The target was a bacterial GIY-YIG domain protein.

Target sequence: MVTQNGKEYHKYNTRLTDISAEFIGKLVVGFKKDFRQSYPNLETCLDNLEVLEFKREVLKVEFPGYDSVNVTWSELESLIKTTAWKTALENQKAVYLVVDTKTGKKYVGSAYGNDMLLGRWHNYIANGHGGNKLLKPLDFEYIKENFKYSILEIFKSSVDDEIIRNRESFWKEVLLTRTEFGYNDN

Starting minibinder sequence: QKERLPVRFIFPNPEPDEVVTYYIRLLIPYLNKNGEPRSAIVDVTIPVAAEPGAKTVVKDVTVEFDVD

Structure prediction before any mutation:
Amino acid sequence: MVTQNGKEYHKYNTRLTDISAEFIGKLVVGFKKDFRQSYPNLETCLDNLEVLEFKREVLKVEFPGYDSVNVTWSELESLIKTTAWKTALENQKAVYLVVDTKTGKKYVGSAYGNDMLLGRWHNYIANGHGGNKLLKPLDFEYIKENFKYSILEIFKSSVDDEIIRNRESFWKEVLLTRTEFGYNDN
Amino acid sequence: QKERLPVRFIFPNPEPDEVVTYYIRLLIPYLNKNGEPRSAIVDVTIPVAAEPGAKTVVKDVTVEFDVD
Repeated sequence: MVTQNGKEYHKYNTRLTDISAEFIGKLVVGFKKDFRQSYPNLETCLDNLEVLEFKREVLKVEFPGYDSVNVTWSELESLIKTTAWKTALENQKAVYLVVDTKTGKKYVGSAYGNDMLLGRWHNYIANGHGGNKLLKPLDFEYIKENFKYSILEIFKSSVDDEIIRNRESFWKEVLLTRTEFGYNDN
Repeated sequence: QKERLPVRFIFPNPEPDEVVTYYIRLLIPYLNKNGEPRSAIVDVTIPVAAEPGAKTVVKDVTVEFDVD
């Protein structure tokens, strides 16, 4: 049993099978216990959770180019913390695309002003919906599991914000995001 | 029938310019509705970026698997 930040966590007995001994003492697998949750029959067996396979892949992070961004919520949450992605996004004006891969519905947004693309995308990581009316009803776990993020068009910092808003409207029309095929309310 | 299990992973803090992706296969023993012992095998993929100043990085993951 492990306690962190005043919450109780059930520590599983993990078994080392043929996994490299170099990870012993460096990986801890636990169960987050919520006193209001019930797992009928599941709780009595969870003490024997086993790690059957364990592989790690180390990647030095580079920014792939604005026209090559196509990342899941989970990938973005990690990548946006890196220097390469922060530098690329922090002063970048853009029209961007959010895709719900479960339904195919799309959301088109724009980033400019004080937040730029970095600030705008941090909001999506923080709350899932980025403050958008039609995304707010979606469960955050649903967003984490199904959403992807791309960039449609970038703009120099000197470009008038009205031009960017006109390009956002163009993409909303082209991708039908104001209809049943999207998440834009207008 | 699907069950959802919140699992906490604690990883070493990677280098600041790296993302370490973990591919983990779990065996989850459970008792089915008839009290019979069963196991589920679930694959989890977890990208981990550095947390400045931390020794470890905590990842809370909801693991979903089929039960009978």

All structures and effects on binding described here were computed, and none has been tested by experiment.

The first mutant combined E18->V and V19->L in the binder's second strand, and it came out ahead of the starting design in the prediction. V18 lay against target V58, as the glutamate had. L19 kept the backbone hydrogen bond to target L59, but its side chain rested on target L79 instead of V61. The longer leucine may have reached that hydrophobic helix residue more easily, although the gain could not be assigned to either mutation alone. Both were carried forward in the current lead.

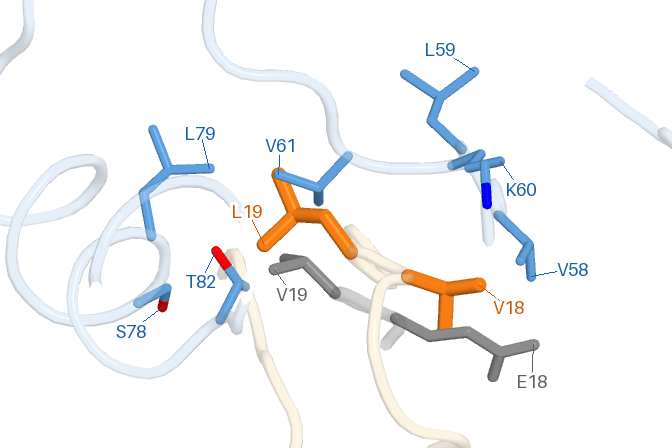
E18->V and V19->L, with old side chains in gray, new ones in orange, and target residues including V58, L59, V61 and L79 in blue. Here and below, any dashes link polar atoms that lie close in one sampled model; some don't hold up in repeat predictions, and the text doesn't count them.

I41->L, in the third strand, was predicted to be neutral. Isoleucine had packed against target L52, whereas leucine only grazed it. Loosening this hydrophobic contact apparently cost little, but nothing was gained overall, so I41 stayed.

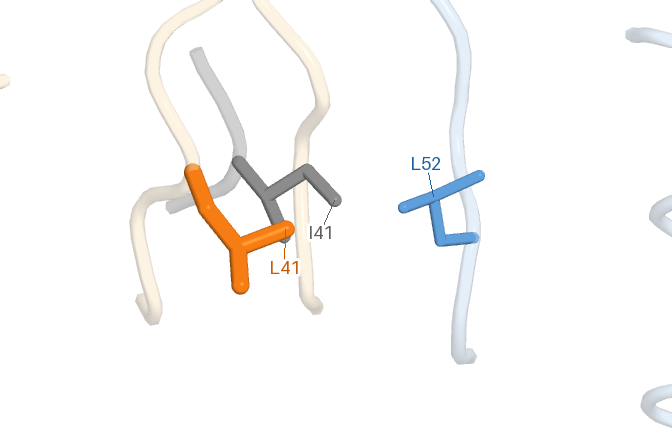
I41->L beside target L52.

Pairing F9->M in the first strand with D17->I in the following loop made predicted binding far weaker. In the current lead, F9 rested on target L27, while D17 made a backbone hydrogen bond with target V61 and hydrogen bonds to both the backbone and side chain of target T83. The mutant could not be placed reliably on the target, so its contacts were unknown. An isoleucine side chain cannot form hydrogen bonds as aspartate does, which offered one explanation, but losing the aromatic ring at position 9 may also have mattered. Neither mutation was kept.

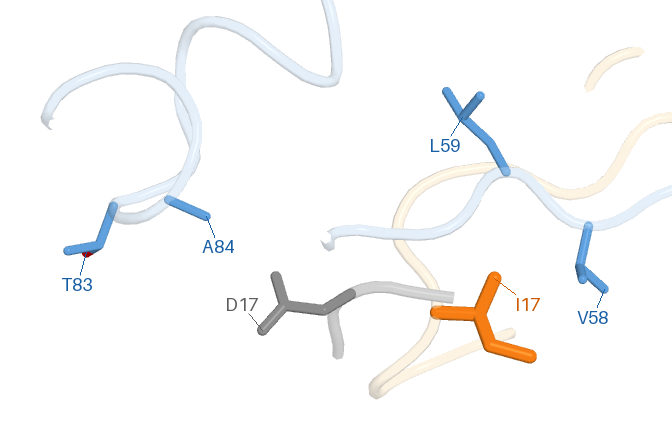
D17->I with target V58, L59, T83 and A84.

With I28->F in the second strand, predicted binding was about the same. Isoleucine had only brushed target L42 and L49, and the larger ring settled against L49. Next door, however, binder P29 lost its contact with target C45. One contact may simply have been traded for another, and the current lead was unchanged.

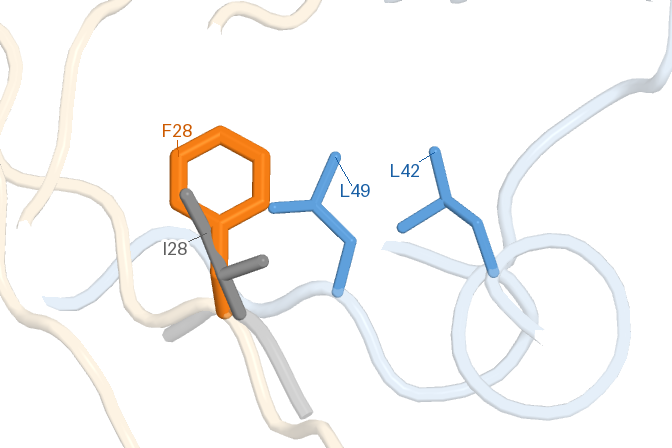
I28->F near target L42 and L49.

K59->R, in the fourth strand, was predicted to diminish binding. Both residues formed a salt bridge with target E77 and a hydrogen bond to S78, and both sat near the like charge of target K81. Binder R4 and L5 lost their backbone hydrogen bonds to target Y39, but that had also happened in the neutral mutants. The contacts therefore did not explain the decline. Lysine was retained.

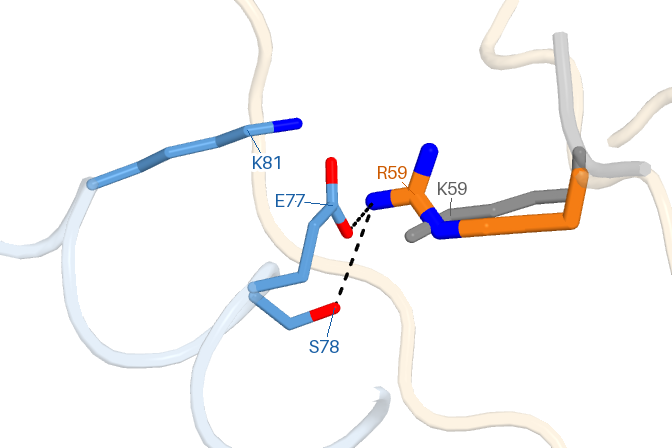
K59->R with target E77, S78 and K81.

The L19->W mutant came out far behind in the prediction and was discarded. Leucine had paired through its backbone with target L59 while its side chain lay against target L79. With tryptophan, no dependable bound arrangement emerged. The bulky indole was probably too large for the space between the target's strand and helix.

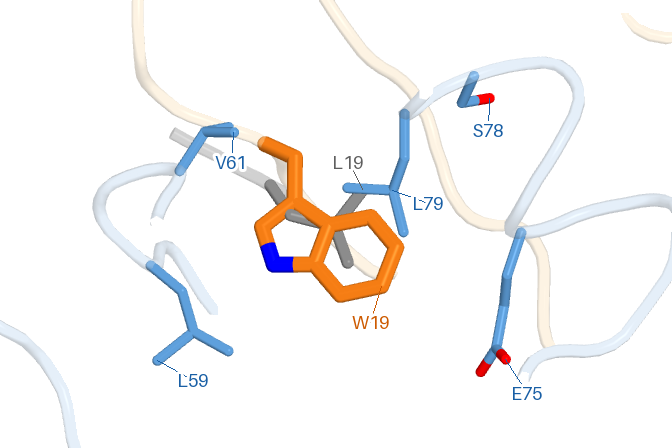
L19->W among target L59, V61, E75, S78 and L79.

In the first strand, L5->F was predicted to be harmless but brought no advantage. Leucine had contacted target F31 and L42 and made a backbone hydrogen bond to Y39. Phenylalanine lay against target L49 instead, which also gained binder L26 as a partner while losing P29. This hydrophobic patch seemed to accept either arrangement, and L5 remained.

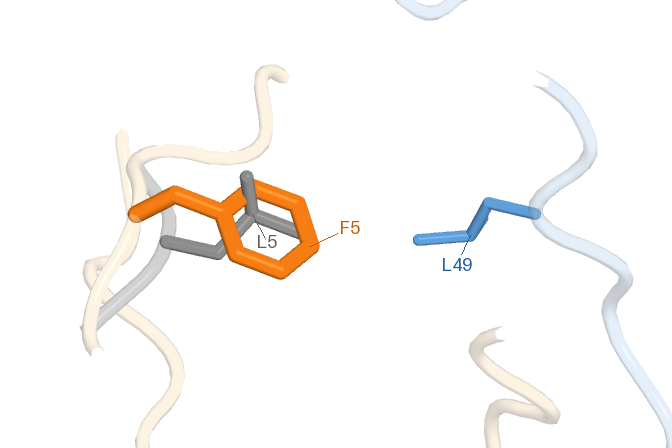
L5->F near target L49, with the old binder overlaid on the new pose.

P16->K, in the loop before the second strand, was predicted to boost binding. Proline had made no consistent contact with the target, and lysine only skimmed target T83. Its neighbor D17, however, now packed against T83, although binder V18 lost its contact with target V58 and the bonds to target Y39 disappeared again. Since lysine formed no salt bridge, a plausible reading was that removing the rigid proline let the loop settle better. This mutant became the current lead.

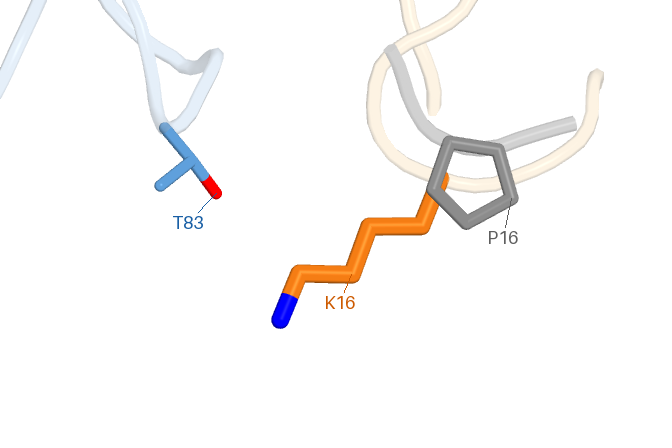
P16->K beside target T83.

Predicted binding was stronger with P47->F in the third strand. Like proline, phenylalanine lay against target S74 and E75 and made a backbone hydrogen bond to S78, so the gain may have come from a broad ring covering the same helix surface more fully. Elsewhere, binder A49 reached target K81, V18 regained target V58, and Y22 formed a hydrogen bond to target R56. F47 joined K16, V18 and L19 in the current lead.

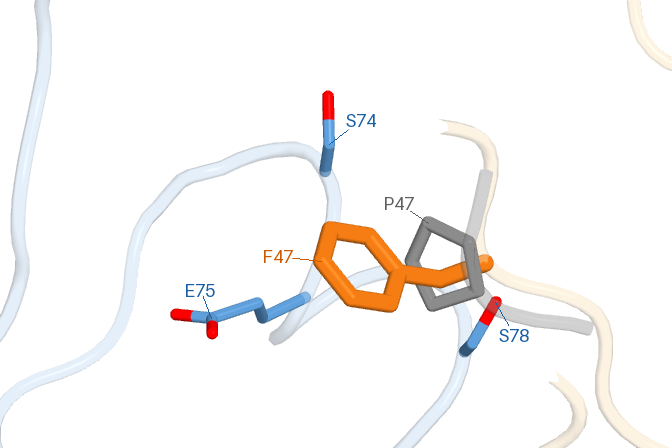
P47->F against target S74, E75 and S78.

Together, P6->W in the first strand and D17->Q in the loop were predicted to be strongly deleterious. P6 had rested on target F35, whereas tryptophan contacted target K32 and D34 and paired with the backbone of K32. Q17 lay against target V58 and lacked the aspartate's hydrogen bonds to V61 and T83. The salt bridge from binder R4 to target E145 was also lost. The longer, uncharged glutamine may have failed to anchor the loop, but the rearranged first strand was an equally plausible cause. Both mutations were dropped.

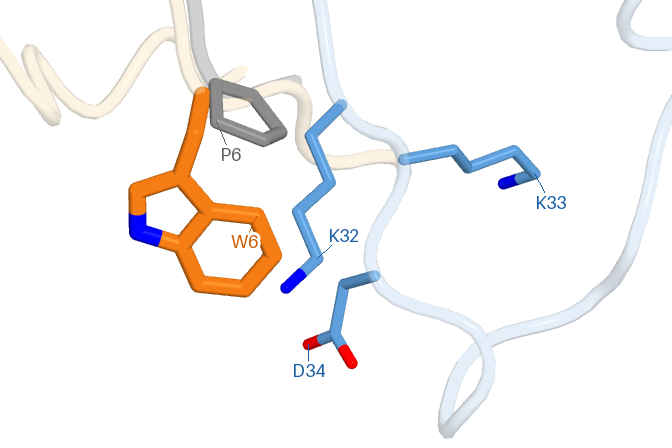
P6->W near target K32, K33 and D34, with the old binder overlaid on the new pose.

A mutant carrying F11->W in the first strand and V18->F in the second fell far behind the current lead in the prediction. F11 had lacked a stable partner, and tryptophan found target L27. At position 18, phenylalanine kept target V58 but exchanged L59 for K60. Meanwhile, binder D17 lost its hydrogen bonds to the backbones of target V61 and T83, and R4 lost its salt bridge to target E145. The larger rings appeared to gain packing at the expense of polar anchors, and neither was adopted.

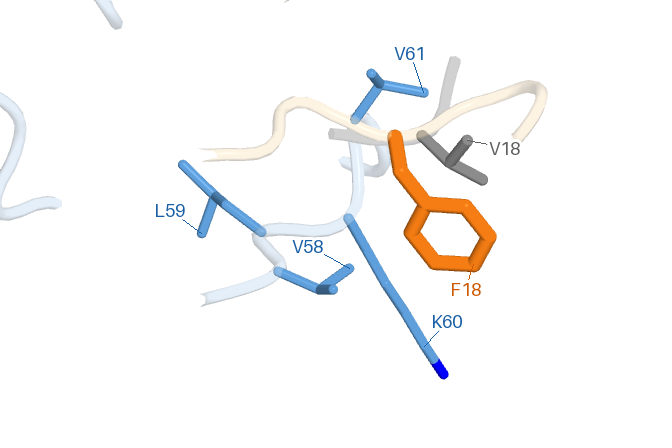
V18->F alongside target V58, L59, K60 and V61.

L19->V and F47->P restored two starting residues, and predicted binding became much weaker. Valine kept the backbone bond to target L59 but contacted V61 and S78 instead of L79. Proline had the same target partners as phenylalanine. Undoing the favorable mutation at position 47 presumably accounted for part of the loss, and the size of the drop suggested that leucine's reach to L79 mattered too. The current lead stood.

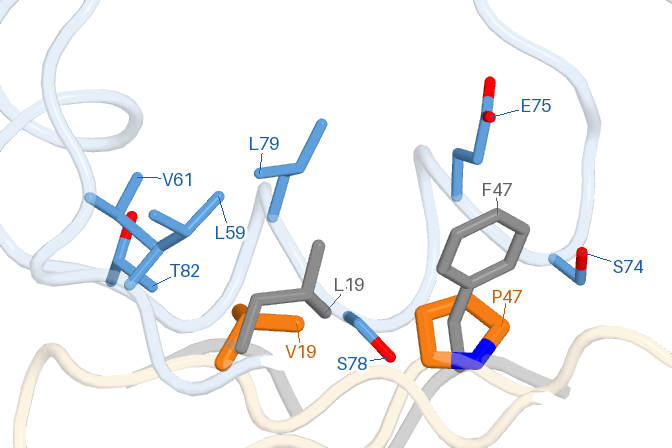
L19->V and F47->P with target residues including L59, V61, S74, E75, S78 and L79.

At the same positions, L19->I with F47->L was predicted to be very harmful. Isoleucine behaved like valine, lying against target V61 and S78 rather than L79. Both branch at the beta carbon, whereas leucine branches farther out, so shape seemed to matter as well as hydrophobicity. L47 kept target E75 and the bond to S78 but no longer covered S74, and binder K59 lost its own hydrogen bond to S78. The two mutations' effects could not be separated, and both were rejected.

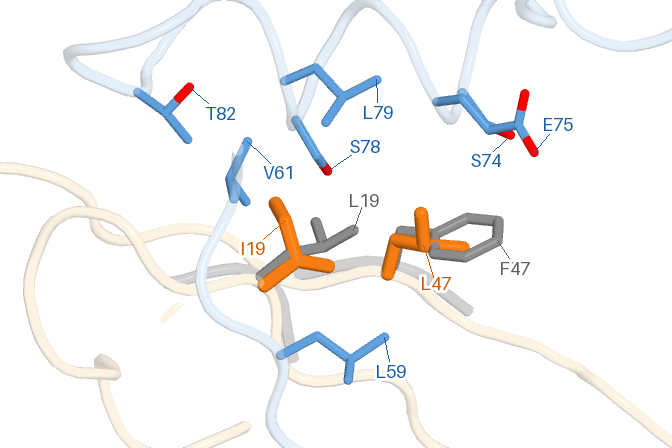
L19->I and F47->L with target residues including L59, V61, S74, E75, S78 and L79.

T62->V, in the fourth strand, came out level in the prediction. Both residues made only glancing contact with target E141 and E145. Replacing a hydroxyl with a methyl group apparently mattered little at this edge of the interface, and threonine stayed.

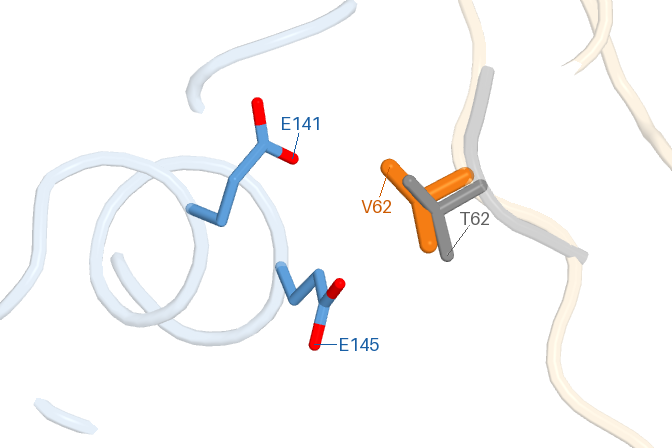
T62->V near target E141 and E145.

F11->V in the first strand and Y22->D in the second were together predicted to diminish binding sharply. V11 lightly touched target K26, L27, F54 and R56, where F11 had made no lasting contact. D22 remained against target F54 and R56 and replaced the tyrosine's hydrogen bond to R56 with a salt bridge. Elsewhere, binder D17 lost its backbone bond to target V61, and L5 lost target L42. The new charge pair may have been a poor substitute for an aromatic surface, though either mutation could have been responsible. Neither was carried forward.

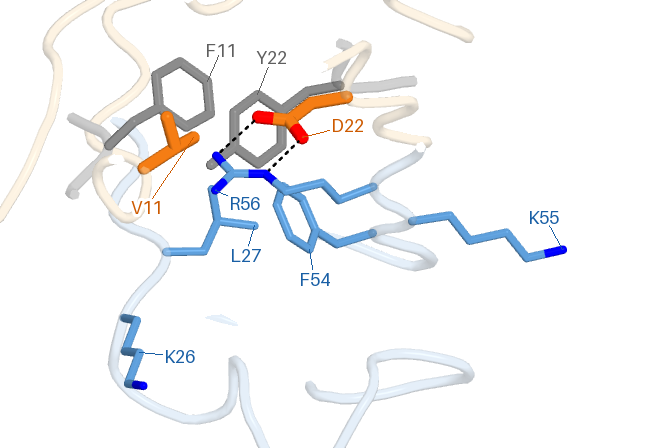
F11->V and Y22->D with target K26, L27, F54, K55 and R56.

The best design overall carried P16->K, E18->V, V19->L and P47->F. Its predicted binding was far stronger than that of the starting design, and its interface was modeled with confidence.

Final sequence: QKERLPVRFIFPNPEKDVLVTYYIRLLIPYLNKNGEPRSAIVDVTIFVAAEPGAKTVVKDVTVEFDVD

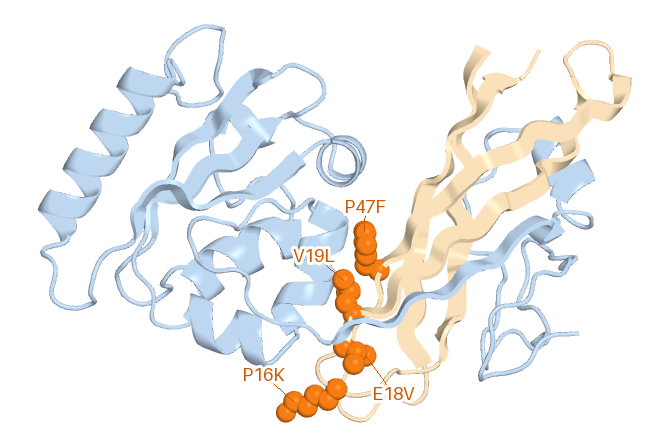
The whole final complex, with the target in pale blue, the binder in pale orange, and side chains that differ from the start as orange spheres.

The predictions favored a binder whose second strand paired with the target strand spanning E50 to K60, through backbone hydrogen bonds from binder positions 19, 21, 23, 25 and 27. Along this strand, binder Y22 and I24 covered target F54, and R25 formed a salt bridge with target E53. Around it, binder L5 met a hydrophobic patch, while R4, E51 and K59 formed salt bridges with target E145, K81 and E77, respectively. Many of these positions were never varied, so their roles rested on the modeled contacts alone.

The clearest preferences, each isolated by a single mutation, were for lysine over proline at binder position 16, phenylalanine over proline at 47, lysine over arginine at 59, and leucine over tryptophan at 19. Paired mutations pointed more tentatively to leucine over beta-branched residues at 19, a compact valine at 18, an aromatic residue at 22, and aspartate at 17 to hold the loop against target V61 and T83. The hydrophobic substitutions tried at 5, 28, 41 and 62 made little difference. The predictions argued against excess bulk at 19, and possibly at 18, and against gaining new contacts at the cost of the hydrogen bonds made by binder D17.